User: What chemical problem does this site on RsfS, the ribosomal silencing factor from Spirochaetota, pose for a nanobody?

The target sequence is: MEKTVSLRDAAVQLGKLVQDHKGVDVVVLDVTGRNSWADYFVIATVTSGAHSRGLQKNIYEQLKALDLEIHPARRKLPDGDEWTLIDLGPVIVHLMTPMARGFYDLEKLWFGAPNLLAE

The starting nanobody is: QVQLQESGGGLVQPGGSLRLSCAASGSISDVIISGWYRQAPGKQREPVAISWGPDATNYAEPVKGRFTISRDNAQNKVYLQMNSLKPEDTAVYYCWLLREDDPAASWGQGTQVTVSS

The predicted pose of the binder on its target:
């Protein structure tokens, strides 16, 4: 049984959840066909370590409803106040301070990928 | 604090190859993310290759298929193999590492790569 049409919707719903909890400049990048190890990236700016940890808690509480789970092998990647990476398998979440997000400029790696939250 | 030093840059003709090396002053076994950035004159620094873990590597579109990032924990080095070099690859290349408990990445001083006929 495949994760059907809901994976794309799950990524979008995660992006909206992050917006609802005050994440800034939230994007959901569709990298299918551009990336070998994930299908969607949710990238957002956070204002503090406490804000990041609160967002993480809210994301974790929604995983079951979104039919997502933490990928065991990469669950402990960046987990600091400036940059947190949450590996949900086909969906990857990046929570970054403004300085870290501008400094690393990771979005350039997926030049041209559609942003599913853009109107 | 881990100090990084790049080497292996230089002048090369289009189509040529270079292997950049990034030597760390201490163990890199606790490095969780490593990568290479480059900055051409008058341009903003951009990511070239990032390793997020053993099977999670991304390359900027202009270098995909031509560049390969790797590392050797025993020698405390990270590498960038650069093949089929083009003039637009001319830049200063910087390595960087993010360790498990560090709040910020460590960066090297950069090595110049010049691709010119």
């Amino acid at each position: 049984m495949e994760k059907t049409v809901s994976l794309r919707d799950a990524a979008v719903q995660l992006g909206k959840l992050v917006q609802d909890h005050k994440g800034v400049d939230v994007v959901v990048l569709d990298v299918t066909g551009r990336n070998s190890w994930a299908d969607y990236f949710v990238i957002a700016t956070v204002t503090s370590g406490a804000h990041s940890r609160g967002l993480q808690k809210n994301i974790y509480e929604q995983l079951k409803a979104l039919d997502l789970e933490i990928h065991p092998a990469r669950r402990k990647l960046p987990d600091g106040d400036e940059w947190t990476l949450i590996d949900l398998g086909p969906v990857i979440v990046h929570l970054m301070t403004p300085m870290a997000r501008g400094f690393y400029d990771l979005e350039k790696l997926w030049f041209g990928a559609p942003n599913l939250l853009a109107e | 604090q881990v100090q990084l030093q790049e080497s292996g840059g230089g002048l090369v003709q289009p189509g040529g190859s270079l292997r950049l090396s990034c030597a760390a002053s201490g163990s890199i076994s606790d490095v969780i993310i490593s990568g290479w950035y480059r900055q051409a004159p008058g341009k903003q620094r951009e990511p070239v290759a990032i390793s997020w873990g053993p099977d999670a590597t991304n390359y900027a579109e202009p270098v995909k298929g031509r560049f390969t990032i790797s590392r050797d924990n025993a020698q405390n080095k990270v590498y960038l193999q650069m093949n089929s070099l083009k003039p637009e690859d001319t830049a200063v290349y910087y390595c960087w590492l993010l360790r498990e408990d560090d709040p910020a990445a460590s960066w090297g001083q950069g090595t110049q790569v010049t691709v010119s006929s």

Expert: The site mixes aromatic and aliphatic side chains with charged and polar loops, so a binder has to cover oily surface without stranding polar groups away from water. All structures and binding outcomes here are computed, not measured. Numbering is sequential along each chain, with no antibody scheme.

User: What happens when the starting binder takes Ala56Gly, Thr57Ile, Ala104Val and Ala105Val?

Expert: Ala56 rests on target Trp37, which Thr57 grazes. Ala105 sits against target Tyr104, while Ala104 has no steady partner. The predicted effect is strongly negative. No reliable pose emerges, so the contacts cannot identify a cause, and the start remains the running best.

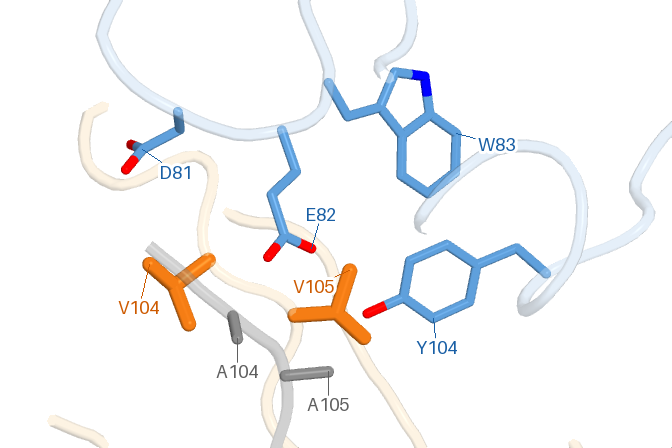
Ala105Val and Ala104Val near target Trp83 and Tyr104, with old side chains gray, new ones orange and target residues blue. Throughout, dashed lines are the polar contacts of just the one model drawn; the discussion ignores those that don't recur across predictions.

User: What about Ile33Val, Ala56Tyr, Thr57Ile and Pro103Lys?

Expert: Ile33 in CDR1 lies on target Pro78 and Trp83, positions 56 and 57 in CDR2 face target Trp37, and Pro103 in CDR3 brushes target Glu82. Predicted affinity is higher, making this the running best. Val33 keeps the same partners, and Tyr56 spans target Trp37 and Arg75. Framework Gln44 and Arg45 gain hydrogen bonds to target Lys108, although binder Asn58 loses its bond to Trp37. The broad tyrosine ring may help, but the four changes share the credit.

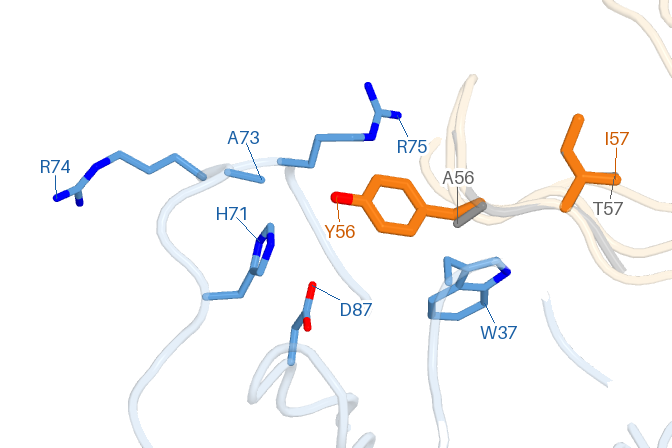
Ala56Tyr and Thr57Ile near target Trp37 and Arg75.

User: How do Gly53Gln, Trp96Val and Glu100Tyr fare on that design?

Expert: Gly53 skims target Arg75, Trp96 lies against target Trp83 and Tyr104, and Glu100 forms a salt bridge with target Lys76. This mutant is expected to be a much weaker binder, with no dependable pose. Removing a large ring and a charge pair together may be the cost.

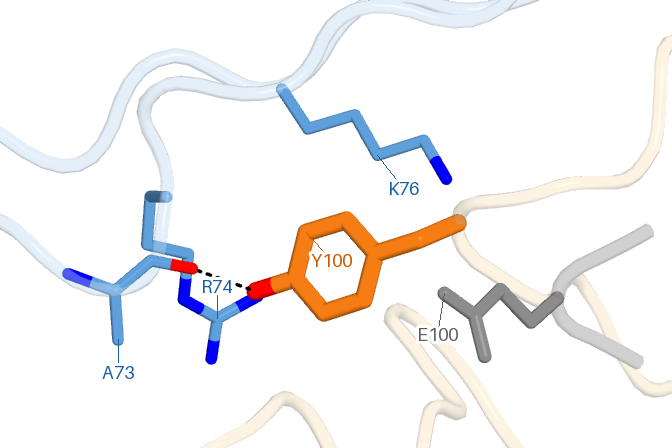
Glu100Tyr near target Arg74 and Lys76.

User: And Asp55Asn, Tyr56Val and Asn58Pro?

Expert: All three old residues touch target Trp37, Asp55 only lightly. Tyr56 also reaches target Arg75, and Asn58 target Trp110. The changes are predicted to impair binding greatly. Val56 no longer reaches Arg75, and Pro58 trades Trp110 for target Leu109. Proline cannot donate a hydrogen bond, which may suit this partly polar patch poorly.

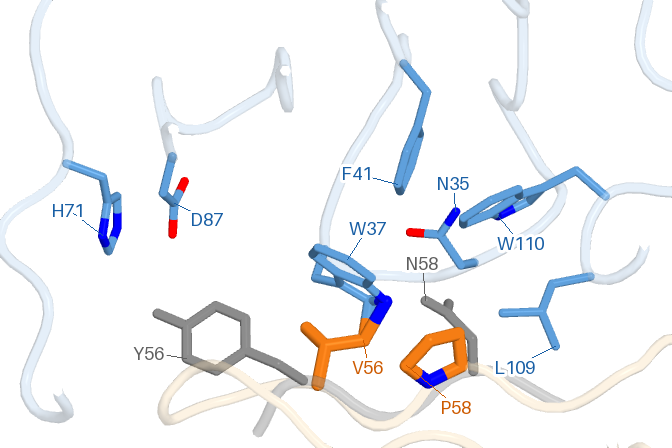
Asn58Pro and Tyr56Val near target Trp37, Leu109 and Trp110.

User: What does Asn58Ser do alone?

Expert: Asn58 leans on target Trp37 and Trp110. The predicted effect is positive, and Ser58 joins the running best. It hydrogen-bonds to target Asn35 and Trp37, and the backbone of binder Ile57 gains a bond to Trp37. The shorter side chain probably lets CDR2 settle into better bonding geometry.

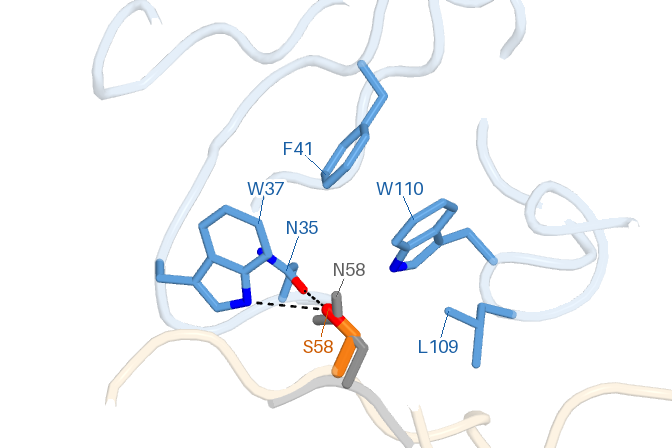
Asn58Ser near target Asn35, Trp37 and Trp110.

User: What comes of Val33Ile, Ile57Ala and Lys103Thr?

Expert: Val33 contacts target Pro78 and Trp83, Ile57 makes that backbone bond, and Lys103 grazes target Glu82. Predicted affinity is far lower. Ile33 keeps both partners, but Ala57 and Thr103 have no steady contact, and binder Ser58 loses its bond to target Trp37. A side chain at 57 may therefore help position the backbone, though this is not isolated.

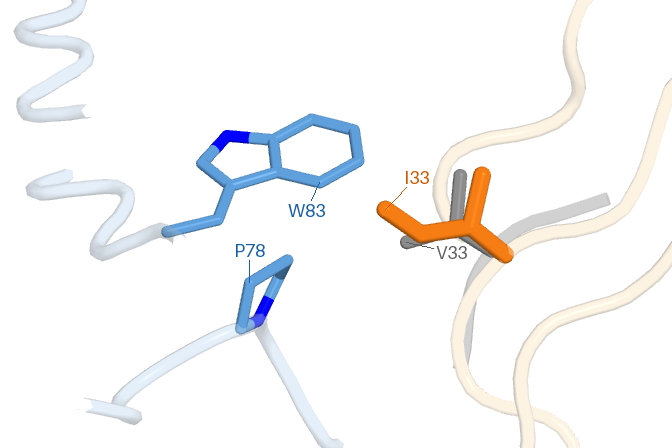
Val33Ile near target Pro78 and Trp83.

User: How about Val33Met, Tyr56Lys, Tyr59Met and Trp96Met?

Expert: Val33 and Trp96 share target Trp83, and also touch target Pro78 and Tyr104 respectively. Tyr56 covers target Trp37, and Tyr59 brushes target Leu109. The mutant is expected to be a weaker binder. Lys56 gains a salt bridge to target Asp87, but Met33 shifts from Pro78 to Tyr104 and Met96 loses steady contact. An exposed charge pair may not repay the lost packing.

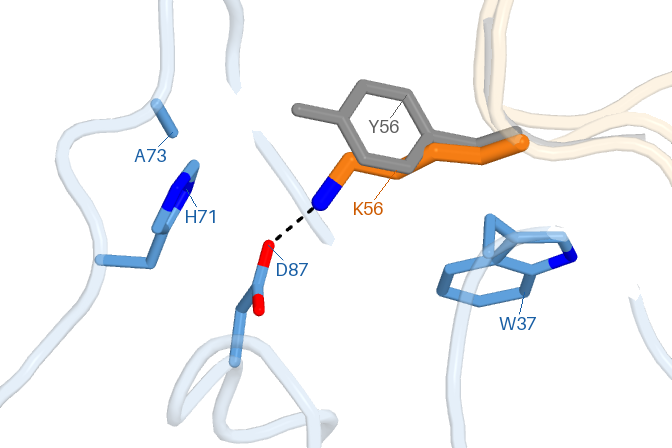
Tyr56Lys near target Trp37 and Asp87.

User: What is the effect of Ile32Tyr?

Expert: Ile32 sits on the target loop at Lys76 and Pro78. The change is predicted to impair binding. Tyr32 keeps both partners and adds target Leu77, so the contacts do not explain the decline. Touching more residues need not mean fitting better.

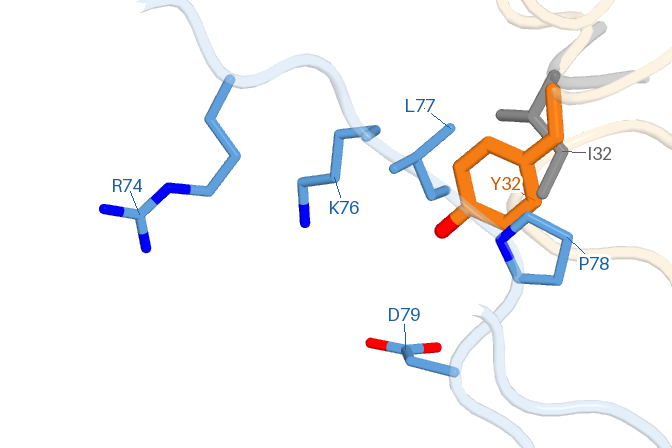
Ile32Tyr near target Lys76, Leu77 and Pro78.

User: And Ala105Leu?

Expert: Ala105 touches target Tyr104. Predicted affinity is essentially unchanged, so the running best keeps alanine. Leu105 also reaches target Met99 and Phe103, which suggests there is room here but little reward for bulk alone.

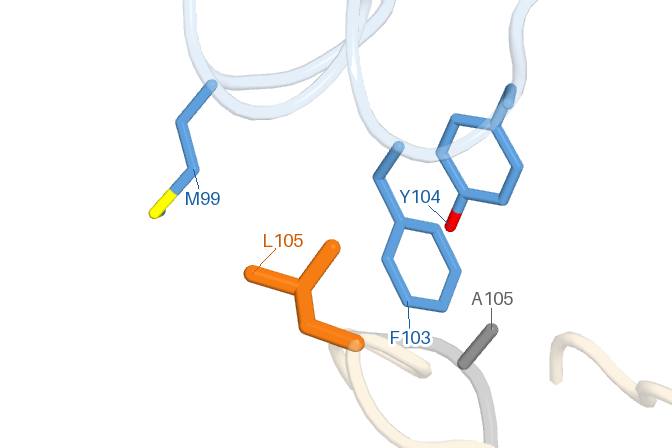
Ala105Leu near target Met99, Phe103 and Tyr104, with the old binder overlaid on the new pose.

User: What about Ile50Phe, Ser58Arg, Tyr59Pro and Leu98Arg?

Expert: Ile50 meets target Leu109, which Tyr59 grazes. Ser58 bonds to target Asn35 and Trp37, and Leu98 rests on target Trp83. The predicted effect is strongly negative, and no pose is trustworthy. Two bulky charges, a larger ring and a backbone constraint could each disturb the fit.

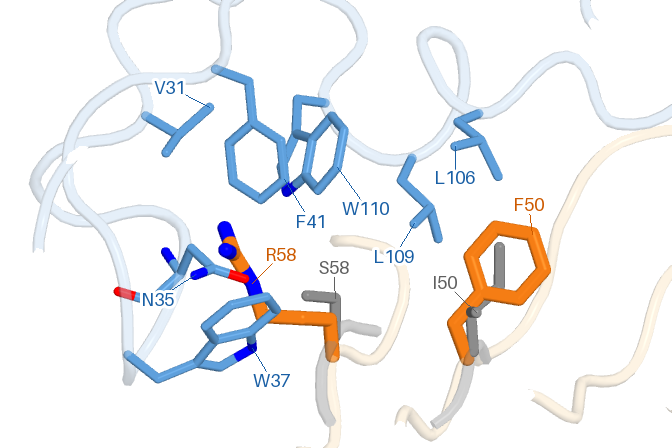
Ser58Arg and Ile50Phe near target Trp37 and Leu109, overlaid on the earlier pose.

User: How does Ile50Arg fare by itself?

Expert: Ile50 makes a hydrophobic contact with target Leu109. Predicted affinity is far lower, and the model finds no convincing placement. This single change suggests that the leucine-lined patch cannot accommodate a long, charged side chain that needs water or an acidic partner.

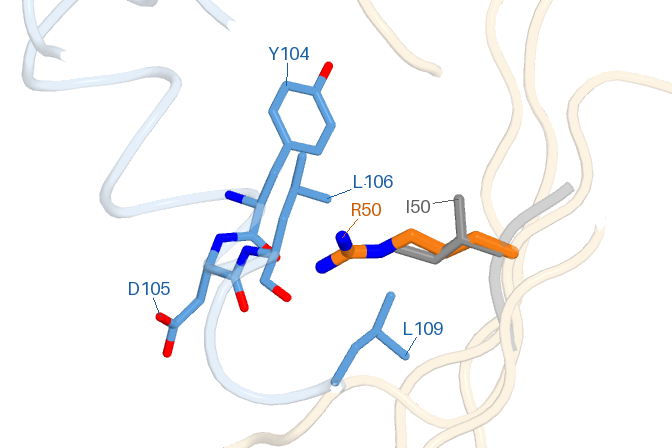
Ile50Arg near target Leu106 and Leu109, overlaid on the earlier pose.

User: What happens with Asp55Pro, Tyr56Leu, Ser58Asn and Ala105Ile?

Expert: Asp55 and Tyr56 touch target Trp37, Ser58 bonds to it and to target Asn35, and Ala105 meets target Tyr104. The combination is predicted to impair binding severely. Leu56 still covers Trp37, and Ile105 adds target Phe103, but Pro55 has no steady partner and Asn58 swaps serine's hydrogen bonds for packing. That reversal probably contributes, given the earlier single change at 58.

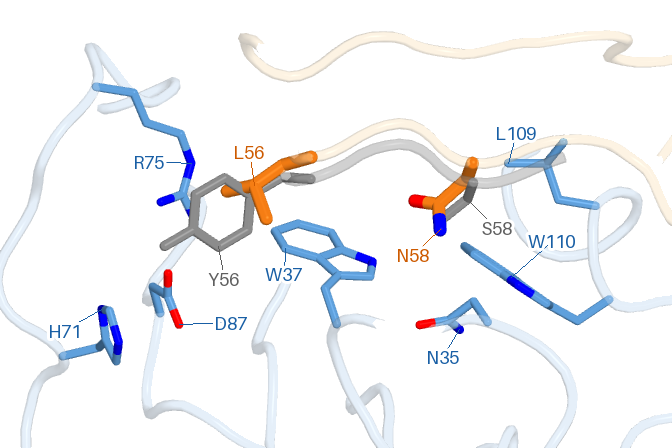
Ser58Asn and Tyr56Leu near target Asn35, Trp37 and Arg75.

User: And Ile50Arg with Tyr56Phe and Ile57Thr?

Expert: Ile50 contacts target Leu109, while Tyr56 and the Ile57 backbone engage target Trp37. This is expected to be a much weaker binder, without a reliable pose. Arg50 does similar damage alone, so little can be inferred about the other two changes.

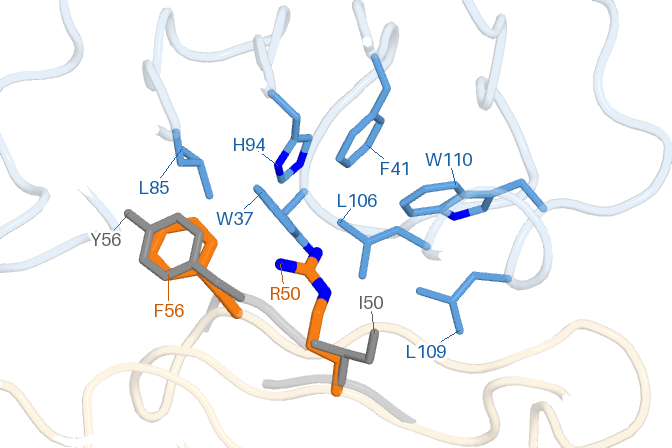
Ile50Arg and Tyr56Phe near target Trp37 and Leu109, overlaid on the earlier pose.

User: What follows from Ile32Tyr, Asp55Gly, Leu98Pro and Glu100Pro?

Expert: Ile32 touches target Lys76 and Pro78, Asp55 skims target Trp37, Leu98 lies on target Trp83, and Glu100 pairs with Lys76. Predicted affinity is much lower, and the placement is uncertain. Tyr32 is already unfavorable alone, and the prolines may reshape CDR3 while removing its salt bridge.

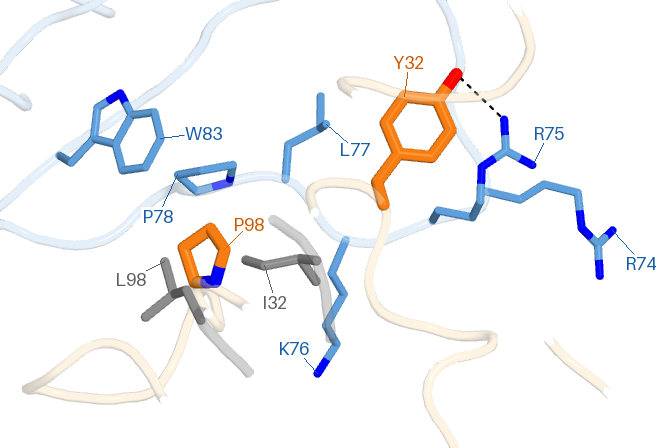
Ile32Tyr and Leu98Pro near target Lys76, Pro78 and Trp83.

User: How about Asp55Ala, Tyr56Arg, Ile57Val and Ser58Arg?

Expert: This whole stretch faces target Trp37, with Ser58 also bonding to target Asn35. The predicted effect is strongly negative. Arg56 forms a salt bridge with target Asp87 but lies close to the positive target Arg74. Arg58 bonds instead to the target backbone at Arg34 and Leu109, and binder Ile32 and Val33 both leave target Pro78. The long side chains may shift the nanobody, buying new contacts at the expense of CDR1.

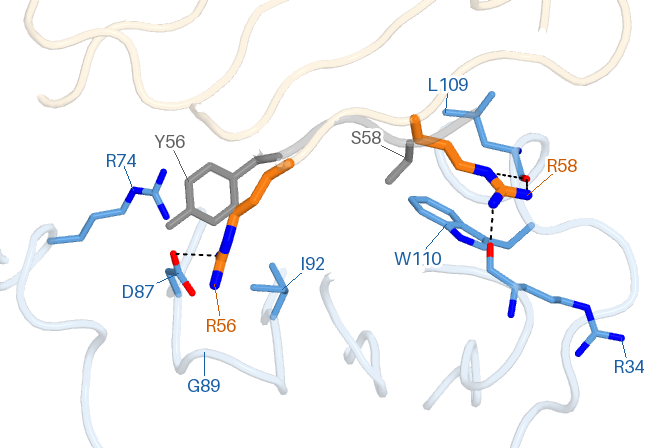
Tyr56Arg and Ser58Arg near target Arg34, Arg74 and Asp87.

User: What do Tyr56Gly, Ile57Met and Ser58Asn do?

Expert: The old residues hold target Trp37 through ring packing, a backbone bond and a hydrogen bond respectively. The mutant is predicted to impair binding greatly, and no credible pose results. Losing both the ring and the serine plausibly undoes that grip.

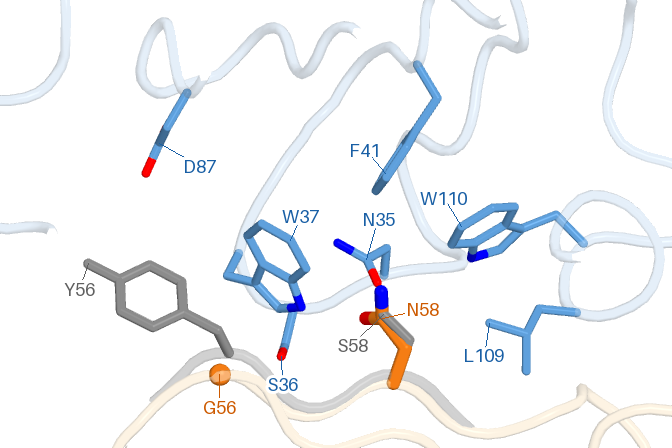
Ser58Asn and Tyr56Gly near target Asn35 and Trp37, overlaid on the earlier pose.

User: And Ile50Thr, Asp55Ser and Lys103Ile?

Expert: Ile50 sits against target Leu109, while Asp55 and Lys103 only brush target Trp37 and Glu82 respectively. Predicted affinity is far lower, again without a dependable pose. Smaller, polar threonine may cover the leucine poorly, though the other changes could contribute.

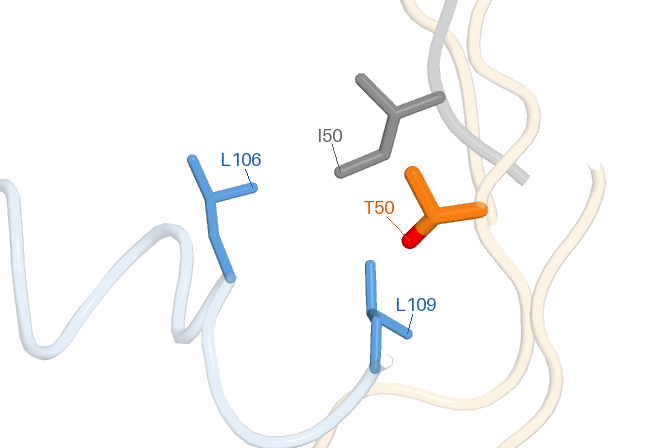
Ile50Thr near target Leu106 and Leu109.

User: What about Ser34Met, Asp101Gly and Ala105Pro?

Expert: Ser34 and Asp101 have no steady target contact, and Ala105 touches target Tyr104. This mutant is expected to be a stronger binder and becomes the running best. Pro105 lies against target Phe103 and Tyr104, and binder Lys103 now settles on target Glu82, although binder Trp96 leaves target Trp83. Met34 and Gly101 still have no steady partner. Since leucine at 105 also reaches Phe103 without benefit, altered CDR3 shape is a plausible reason, but no change is isolated.

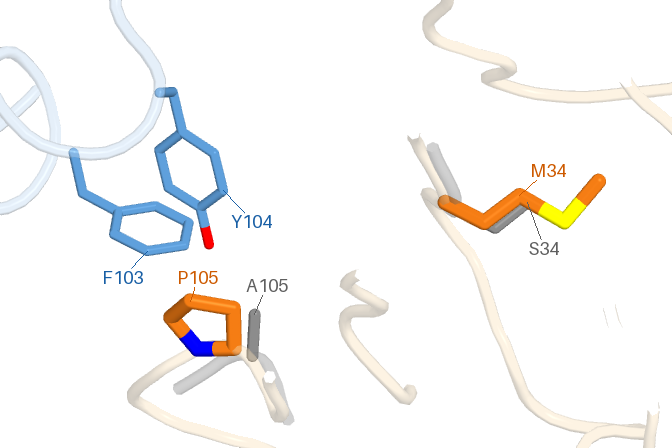
Ala105Pro and Ser34Met, with target Phe103 and Tyr104.

User: Which design is best overall?

Expert: It carries Ile33Val, Ser34Met, Ala56Tyr, Thr57Ile, Asn58Ser, Asp101Gly, Pro103Lys and Ala105Pro. Its predicted affinity is far higher than the start's, with a confidently modelled interface.

Its sequence is: QVQLQESGGGLVQPGGSLRLSCAASGSISDVIVMGWYRQAPGKQREPVAISWGPDYISYAEPVKGRFTISRDNAQNKVYLQMNSLKPEDTAVYYCWLLREGDKAPSWGQGTQVTVSS

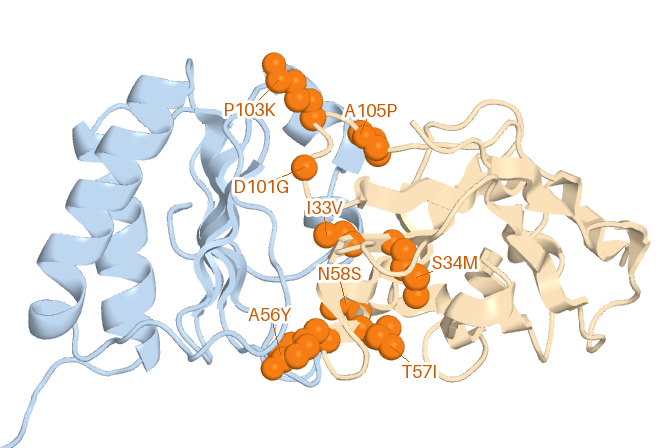
The whole final complex, with the target pale blue, the binder pale orange and side chains that differ from the start as orange spheres.

User: What does this target want from a binder?

Expert: Around target Trp37, the predictions favor a ring at binder position 56, isoleucine at 57 and a small hydrogen-bonding serine at 58, with serine the best supported. Binder Ile50 supplies hydrophobic cover for target Leu109. Binder Trp52, never varied, touches target Trp37, Trp83, Leu85, His94 and Leu106.

At the target's Lys76 to Trp83 stretch, the favored binder offers aliphatic Ile32, Val33 and Leu98, plus acidic Glu100 for Lys76. Target Phe103 and Tyr104 are met by binder Trp96 and Pro105, alongside the unvaried framework residues Tyr37, Arg45 and Trp107.

The predictions argue most directly against arginine at 50, tyrosine at 32 and a return to asparagine at 58. Less certainly, since these come only in combinations, they disfavor positive charge at 56 or 58, shrinking Trp96 and proline within CDR2. They favor a close, chemically matched fit over simply adding contacts.